Reading mutations in an antibody designed against a YqcC-like protein

The target is a YqcC-like domain-containing protein from Marinomonas, possibly just one domain of it. The site spans helices and loops, mixing hydrophobic, polar and charged side chains.

Target sequence: MNTAYPMHSRLAELLINVEMVMREGGLWECEPPSEQAMQSNVPFCVDTMSFAQWLRYIMVEKFKVLIEHGAPLPKQCHVSPMAVEAFKEMDPTVLKNLVKRLDKIDQHLSSQTLSDNSVS

Starting antibody Fv: VH: QVQLVQSGAEVKKPGASVKVSCKASGYTFLVYEIHWVRQAPGQGLEWMGYIHPRQGVSKYAQNFQDRVTMTRDTSISTAYMELSRLRSDDTAVYYCARYLYFRLSPYGLDYWGQGTTVTVSS VL: DIVMSQSPSSLSASVGDRVTITCKSSQSLYNWIININELAWYQQKPGKSPKLLIYIASSRASGVPDRFSGSGSGTDFTLTISSLQPEDFATYYCQQQYAAYTFGQGTKLEIK

Predicted starting complex, target first:
């Protein structure tokens, strides 16, 4: 990974923390979605997979691609509110821990300046 | 039932500051962003920024970056917008609005306050 | 910053007409991470707060009549009212939600 991109390096650290919390909460152990399910054009692939599957197999992997290529990161990220909605019936302690880590991703991406994302 | 109730009308002189409050009820205040949008007389809607109540993080529109501060007091479910160094062209109705997420989707500004008229004149 | 342009700035139409309002952004509003176009439409009547009509470009908000529909992707978006009613007399705004939350300049719809 190219460490000349501090925003990307920090995001990589935050993704590791999300994985750790998902493992601790039993959310990481979900089956990969089918290739067809991965091609959904519906928000968060809500028609073809669970939110845990979306986090692990879509979001984390897409961010890894952006990190690997030093590509522009989104300046808006609202994954934390989606987790609150998607997991509102789960153990509150597990949800709280996950939301804390997703909040850090949302905050990191939303704090970007134009100069951080001027690689166009 | 969701409500956003704003503070009353303000008359200010150029150079002063104004602080508008927005009290939320009927939903979990900590979860959803509160946005601020203004509308000058006869003009369109102008987005000013938002605050996320749990995170305490704010994001401002570029043209307000140096003059606006958005804060909240989570103990009373209230958001605030303060605009400094007022000019006559800051005369507008100022709205707060909640950004909702619904059925695993970003939704939008679904509930708006009643608006606060701020008049800036010498 | 993303610039939003609405067309037309105003129009007059009769009850029962099909009305189309367009909104164009200076860059794509497609969020590749979550597979959505981050655009919303609002209705505002004189002296009232705006009301959300359409979210994620094409989905109707709760309680919005099905004569309102949104379409488009990327940079080009359309709000359609399939059969205009007297209560649809209002100003309509699009809003990009991809980078910040910029509104279009508005389209005033007057009913003859």
């Amino acid at each position: 990974m190219n460490t000349a991109y501090p925003m990307h390096s920090r995001l990589a650290e935050l993704l590791i923390n999300v994985e750790m919390v998902m493992r601790e909460g039993g959310l990481w152990e979900c089956e990969p979605p089918s290739e067809q399910a991965m091609q959904s054009n519906v928000p968060f692939c809500v028609d073809t997979m669970s939110f845990a599957q979306w986090l692990r197999y879509i979001m984390v992997e897409k961010f890894k691609v952006l990190i690997e290529h030093g590509a522009p990161l989104p300046k808006q990220c609202h994954v934390s509110p989606m987790a609150v909605e998607a997991f509102k019936e789960m153990d509150p302690t597990v949800l709280k821990n996950l939301v804390k880590r997703l909040d850090k991703i949302d905050q990191h991406l939303s704090s970007q300046t134009l100069s951080d994302n001027s690689v166009s | 039932q969701v409500q956003l109730v704003q503070s009353g009308a303000e008359v200010k002189k150029p150079g002063a500051s104004v602080k508008v409050s927005c009290k939320a009820s009927g939903y979990t205040f900590l979860v959803y962003e509160i946005h601020w949008v203004r509308q000058a007389p006869g003009q369109g809607l102008e987005w000013m920024g938002y605050i996320h109540p749990r995170q305490g993080v704010s994001k401002y529109a570029q043209n307000f970056q140096d003059r606006v501060t958005m804060t909240r007091d989570t103990s009373i479910s209230t958001a605030y917008m303060e605009l400094s160094r007022l000019r006559s062209d800051d005369t507008a109705v100022y709205y707060c609005a909640r950004y909702l997420y619904f059925r695993l989707s970003p939704y939008g500004l679904d509930y708006w306050g009643q608006g606060t008229t701020v008049t800036v004149s010498s | 910053d993303i610039v939003m342009s609405q067309s037309p700035s105003s129009l007059s139409a009769s009850v029962g007409d099909r009305v189309t309002i367009t909104c164009k952004s200076s860059q794509s509003l497609y969020n590749w991470i979550i597979n959505i176009n981050e655009l919303a439409w609002y209705q505002q009547k004189p002296g009232k707060s705006p009301k959300l009509l359409i979210y994620i470009a094409s989905s109707r908000a709760s309680g919005v009549p099905d004569r309102f529909s949104g379409s488009g992707s990327g940079t080009d978006f359309t709000l359609t009212i399939s059969s205009l009613q007297p209560e649809d007399f209002a100003t309509y705004y699009c809003q990009q939600q991809y980078a910040a939350y910029t509104f279009g300049q508005g389209t005033k719809l007057e009913i003859k």

H: and L: mark the antibody's heavy and light chains, and target residues have no prefix. Numbering is sequential along each chain. Every structure and outcome here comes from computational prediction, not measurement. Each variant is made from the best design so far, the incumbent, and compared with it.

Variant 1. What does I to F at position L:33 do? Result: It is expected to hurt. In CDR-L1, L:I33 nestles among target W54, K62, F63 and P74. With phenylalanine, the antibody cannot be placed reliably, perhaps because a rigid ring fits this pocket poorly.

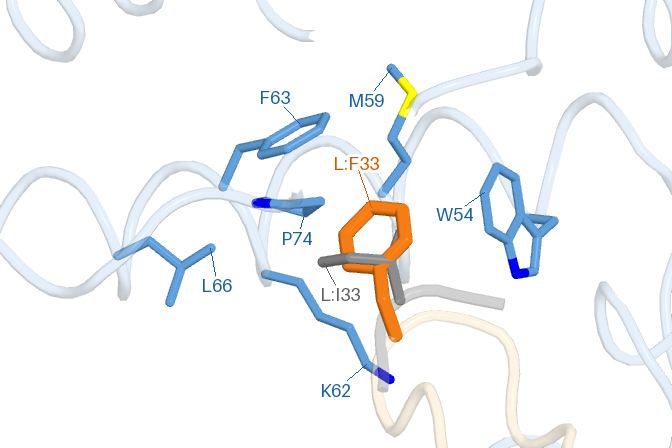
I to F at L:33 near target W54, F63 and P74, with the old side chain gray, the new one orange and target residues blue. Throughout, dashed lines are the polar contacts of just the one model drawn; only those that persist from model to model count as bonds in the text.

Variant 2. How about R to L at position H:103 with I to L at position L:33? Result: The calculation disfavors the pair. H:R103 only grazes target E85, while L:I33 occupies the pocket. Leucine keeps isoleucine's size but branches differently, which may matter. The new pose is uncertain, and neither mutation can be blamed alone.

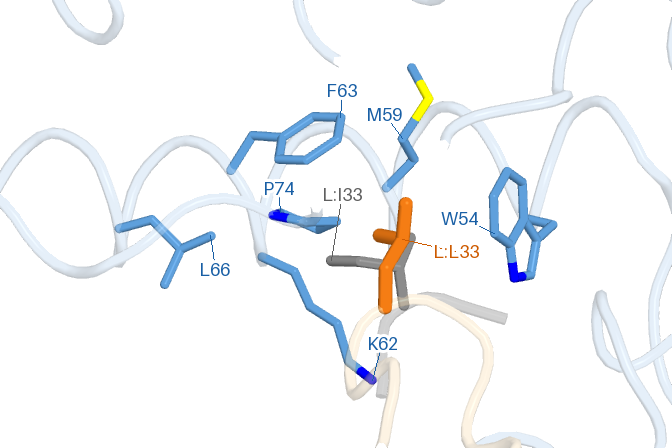
I to L at L:33 near target W54, K62, F63 and P74.

Variant 3. What follows from Y to S at position L:30 plus I to Y at position L:56? Result: Together they are expected to hurt. L:Y30 has no persistent target contact, and L:I56 just brushes P43. No dependable pose emerges, and these sparse contacts do not explain why.

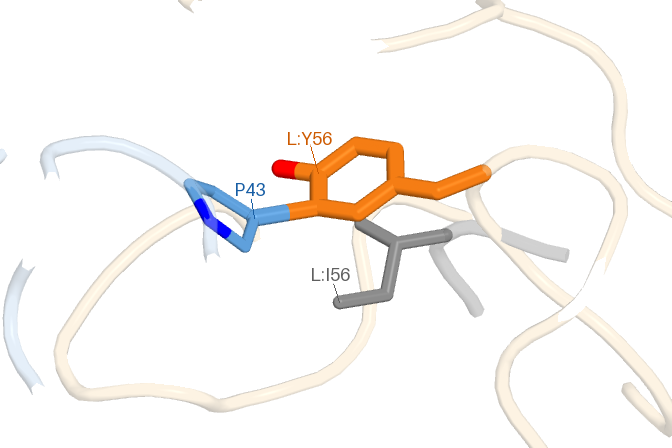
I to Y at L:56 beside target P43.

Variant 4. How does Y to T at position H:50 fare? Result: It is favored by the calculation and joins the incumbent. The CDR-H2 tyrosine skims target S110, whereas threonine makes no lasting contact. Elsewhere, H:K59 gains a hydrogen bond to Q76, so removing the ring may give neighboring side chains room to settle.

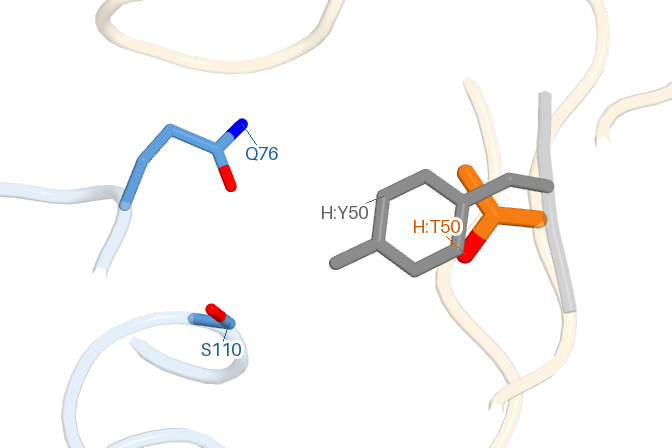
Y to T at H:50 with target Q76 and S110.

Variant 5. What about E to D at position H:33 with I to L at position L:33? Result: This combination is expected to hurt badly. It shortens an acid lightly touching target H78 and reshapes the side chain in the W54 pocket. Without a reliable new pose, their contributions remain unclear.

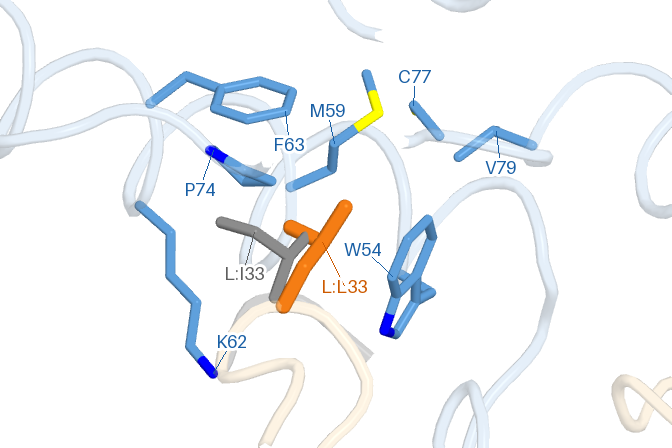
I to L at L:33 near target W54, F63, P74 and C77.

Variant 6. What happens with R to N at position H:54? Result: The calculation strongly disfavors it. The arginine forms a salt bridge with target D103 and a hydrogen bond to S80. Short, neutral asparagine probably cannot replace these, and the antibody's placement becomes uncertain.

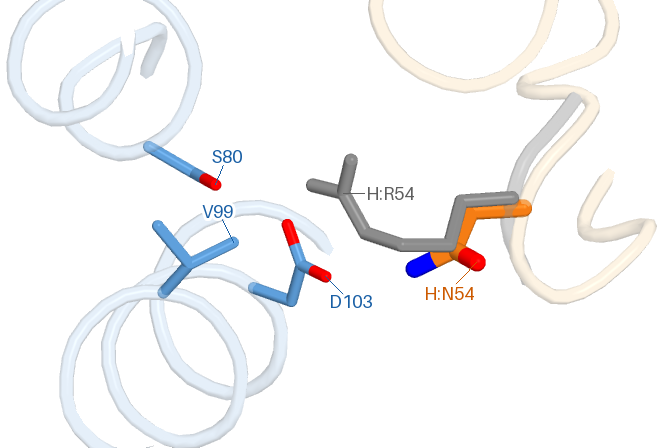
R to N at H:54 near target S80 and D103, with the variant laid onto the earlier pose.

Variant 7. Where do I to A at position L:33 and A to T at position L:99 lead? Result: They are expected to hurt considerably. L:I33 rests in the W54 pocket and L:A99 against target K75. The variant has no trustworthy pose. Alanine may leave the pocket underfilled, though threonine could also contribute.

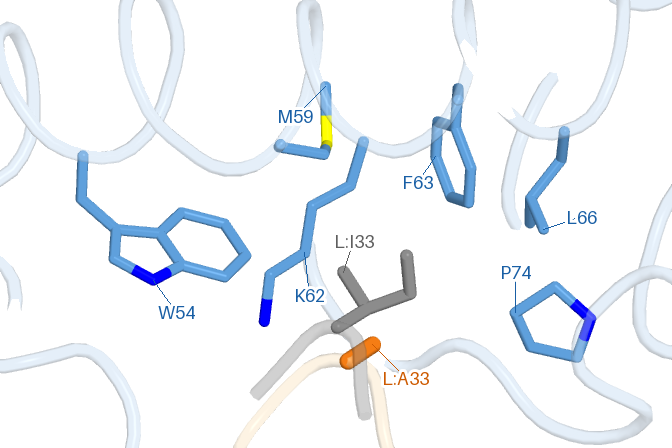
I to A at L:33 near target W54, K62, F63 and P74.

Variant 8. And I to S at position L:33? Result: Serine is heavily disfavored. Small and polar, it seems a poor substitute for isoleucine against target W54, F63 and P74, and no convincing complex is predicted.

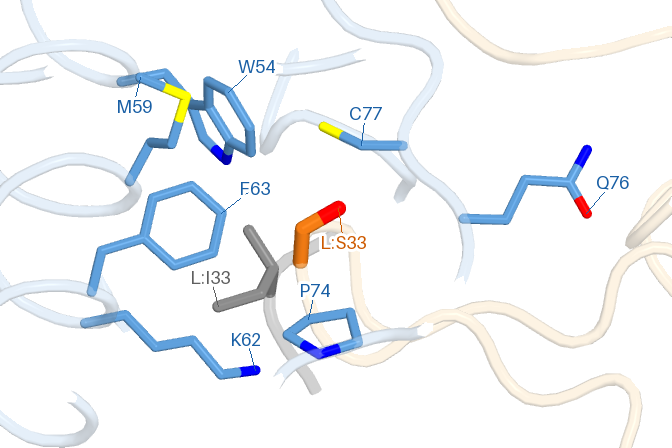
I to S at L:33 near target W54, F63, P74 and C77.

Variant 9. How does I to Y at position L:33 compare? Result: It is expected to hurt severely. Again, isoleucine's pocket contacts give way to an uncertain pose. Taken with phenylalanine and serine, this suggests that the pocket selects for shape as well as hydrophobicity.

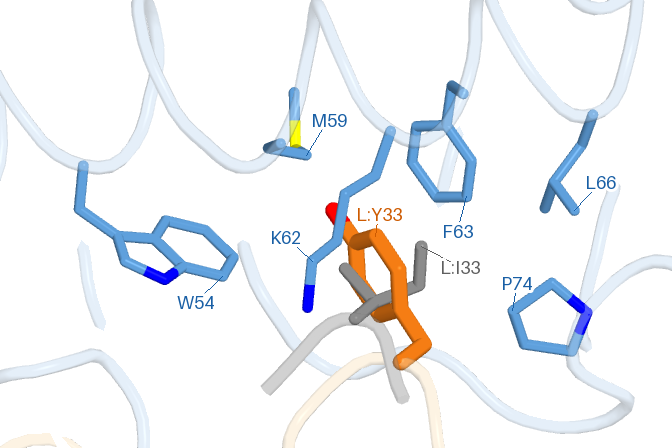
I to Y at L:33 near target W54, K62, F63 and P74.

Variant 10. What comes of W to Y at position L:32? Result: The mutation is expected to help and is carried forward. Tyrosine keeps the backbone hydrogen bond to target K62 and the packing against K62 and L66, but gives up V65. Elsewhere, H:Y99 now meets H78 and L:E38 hydrogen-bonds to it, while H:V31 leaves V84 and the bonds from H:K59 to Q76 and L:N35 to K62 disappear. The gains around H78 may outweigh those losses.

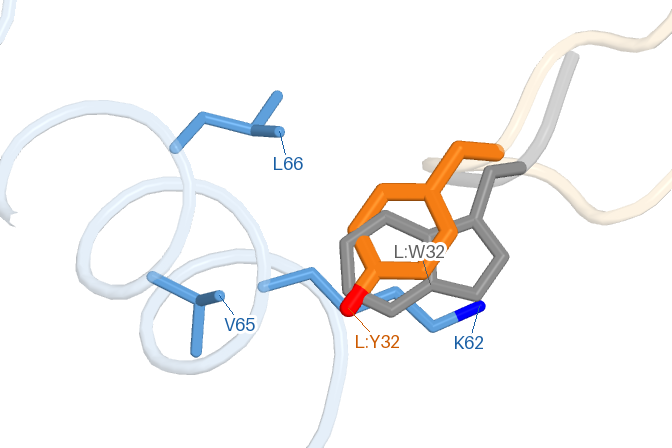
W to Y at L:32 beside target K62, V65 and L66.

Variant 11. What do Q to N at position H:55 and S to F at position H:58 do? Result: The pair is disfavored. H:Q55 hydrogen-bonds to target D103 and lies against D103 and Q107, which the shorter asparagine scarcely reaches. Neither residue at H:58 holds a contact. The pose shifts, bringing H:F102 onto M82 but costing H:Y101 its bond to H78, among other changes. Lost reach is a plausible cause, though it is not tested alone.

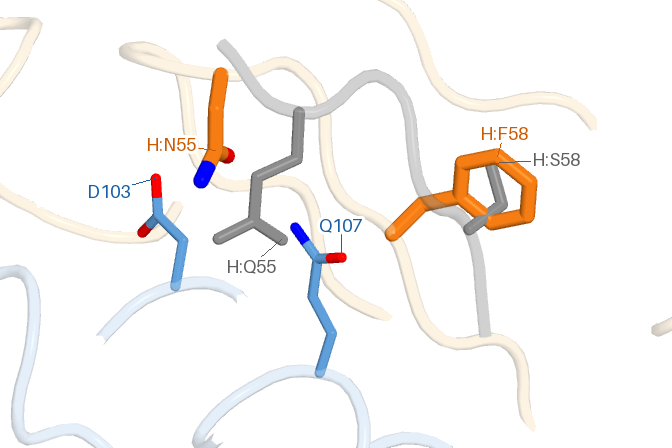
Q to N at H:55 and S to F at H:58, with target D103 and Q107.

Variant 12. What about L to G at position H:104 with Q to E at position L:97? Result: The calculation favors this variant, making it the incumbent. The CDR-H3 leucine presses against target V46, M82, E85 and A86, while glycine merely skims F44, M82 and E85. L:97 keeps its backbone hydrogen bond to Q76. Some packing on D103, H78 and M82 also disappears elsewhere, so the contacts do not explain the gain, and neither mutation earns separate credit.

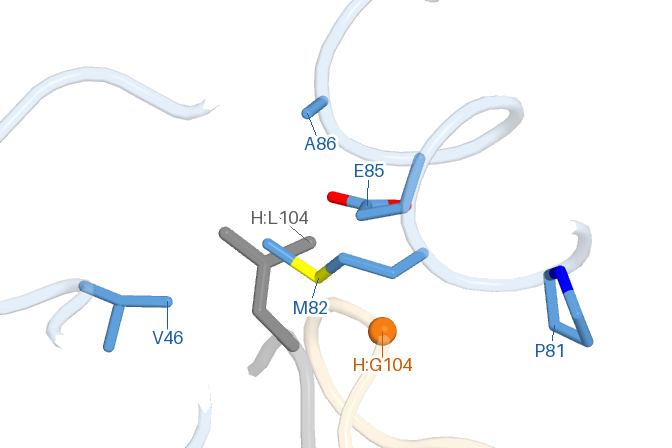
L to G at H:104 near target V46, M82, E85 and A86.

Variant 13. What if Y to W at position L:32 restores the starting residue? Result: The calculation is about neutral, and the incumbent keeps tyrosine. Both residues make the same contacts with target K62 and L66, although H:S105 loses touch with P43. Tyrosine's earlier advantage may depend on the surrounding sequence.

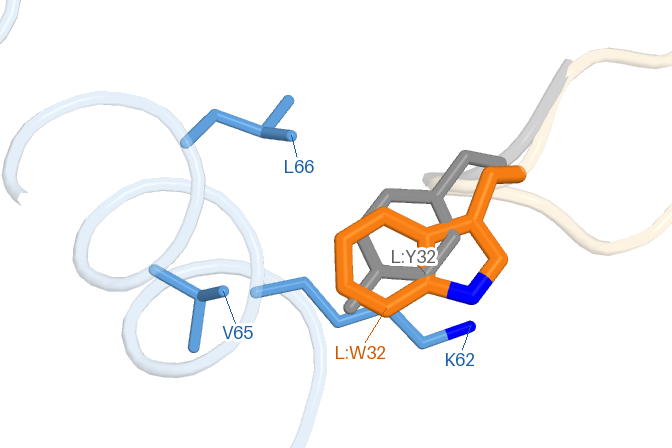
Y to W at L:32 beside target K62, V65 and L66.

Variant 14. How does I to Y at position L:34 turn out? Result: It is expected to hurt. Tyrosine retains target F44 and W54, reaches V79, and hydrogen-bonds to the backbone of H78 and V79. CDR-L3 gains bonds too. However, L:I33 loses C77, and L:N35 loses its bond to the S40 backbone. The larger ring may unsettle CDR-L1 despite its added contacts.

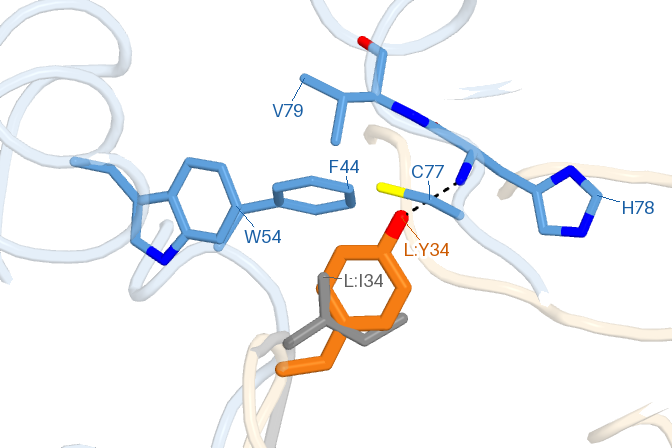
I to Y at L:34 near target F44, W54, H78 and V79.

Variant 15. What follows from R to I at position H:54 with Q to R at position H:55? Result: The calculation disfavors them. Isoleucine loses the salt bridge to target D103. H:R55 takes it over, also bonding to S80 and touching P81, but glutamine's contact with Q107 is gone. Relocating the charge apparently does not replace the original pair.

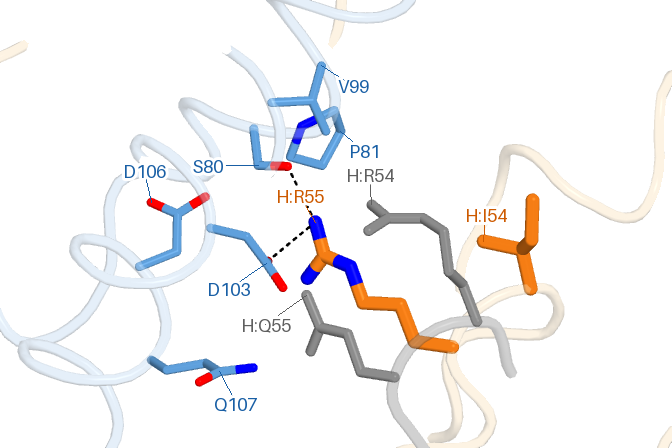
R to I at H:54 and Q to R at H:55 near target S80, P81, D103 and Q107.

Variant 16. What does P to H at position H:106 change? Result: Little difference is expected, so proline stays. It leans on target H78, whereas histidine finds no steady partner. As the pose shifts, L:Y98 meets K75 and L:Y101 bonds to H78, while H:S105 leaves P43. These changes may roughly cancel.

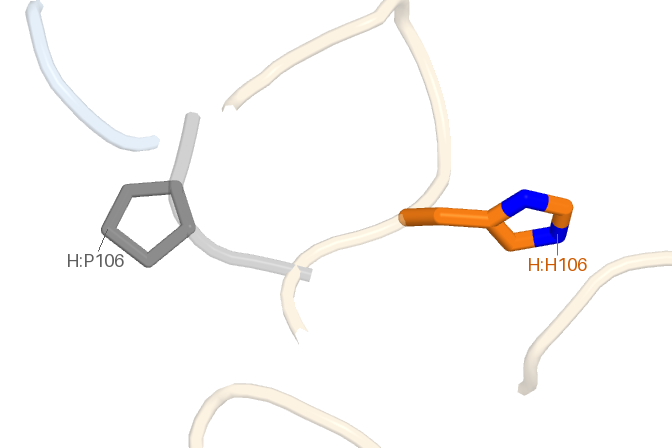
P to H at H:106, with the old binder laid onto the new pose and no target residue close enough to draw.

The best design is variant 12, which the calculation favors far above the start and places confidently on the target. It carries Y to T at H:50, L to G at H:104, W to Y at L:32 and Q to E at L:97.

Final sequence: VH: QVQLVQSGAEVKKPGASVKVSCKASGYTFLVYEIHWVRQAPGQGLEWMGTIHPRQGVSKYAQNFQDRVTMTRDTSISTAYMELSRLRSDDTAVYYCARYLYFRGSPYGLDYWGQGTTVTVSS VL: DIVMSQSPSSLSASVGDRVTITCKSSQSLYNYIININELAWYQQKPGKSPKLLIYIASSRASGVPDRFSGSGSGTDFTLTISSLQPEDFATYYCQQEYAAYTFGQGTKLEIK

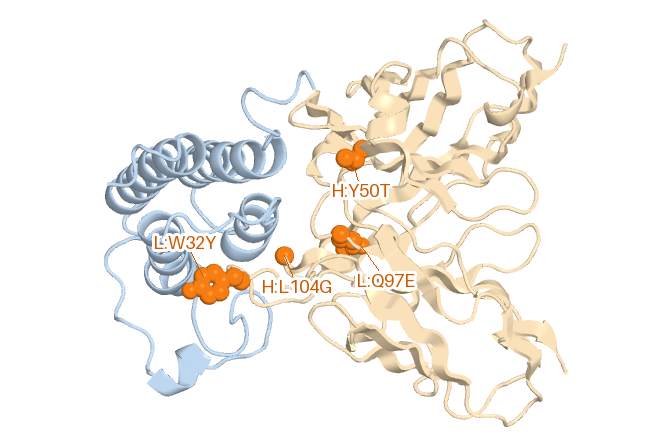
The whole final complex, with the target pale blue, the binder pale orange and side chains that differ from the start as orange spheres.

What does this target want? The predictions favor a hydrophobic CDR-L1, with isoleucine at L:33 in the pocket around W54, F63 and P74, and another at L:34 against F44 and W54. An aromatic at L:32 covers K62 and L66, and either tyrosine or tryptophan serves in the final design.

They also favor long polar side chains in CDR-H2, where H:R54 supplies a positive charge and H:Q55 a hydrogen bond to target D103. H:Y101 engages H78 and P81, while H:K59, L:N31, L:E97 and L:Y101 hydrogen-bond with Q76. Threonine is preferred to tyrosine at H:50, and glycine at H:104 is supported only alongside glutamate at L:97.

The predictions argue against rings or serine at L:33, and every pair containing leucine or alanine there also loses. They likewise discourage tyrosine at L:34 and disturbing the H:R54 and H:Q55 pair, even when the replacement brings new contacts.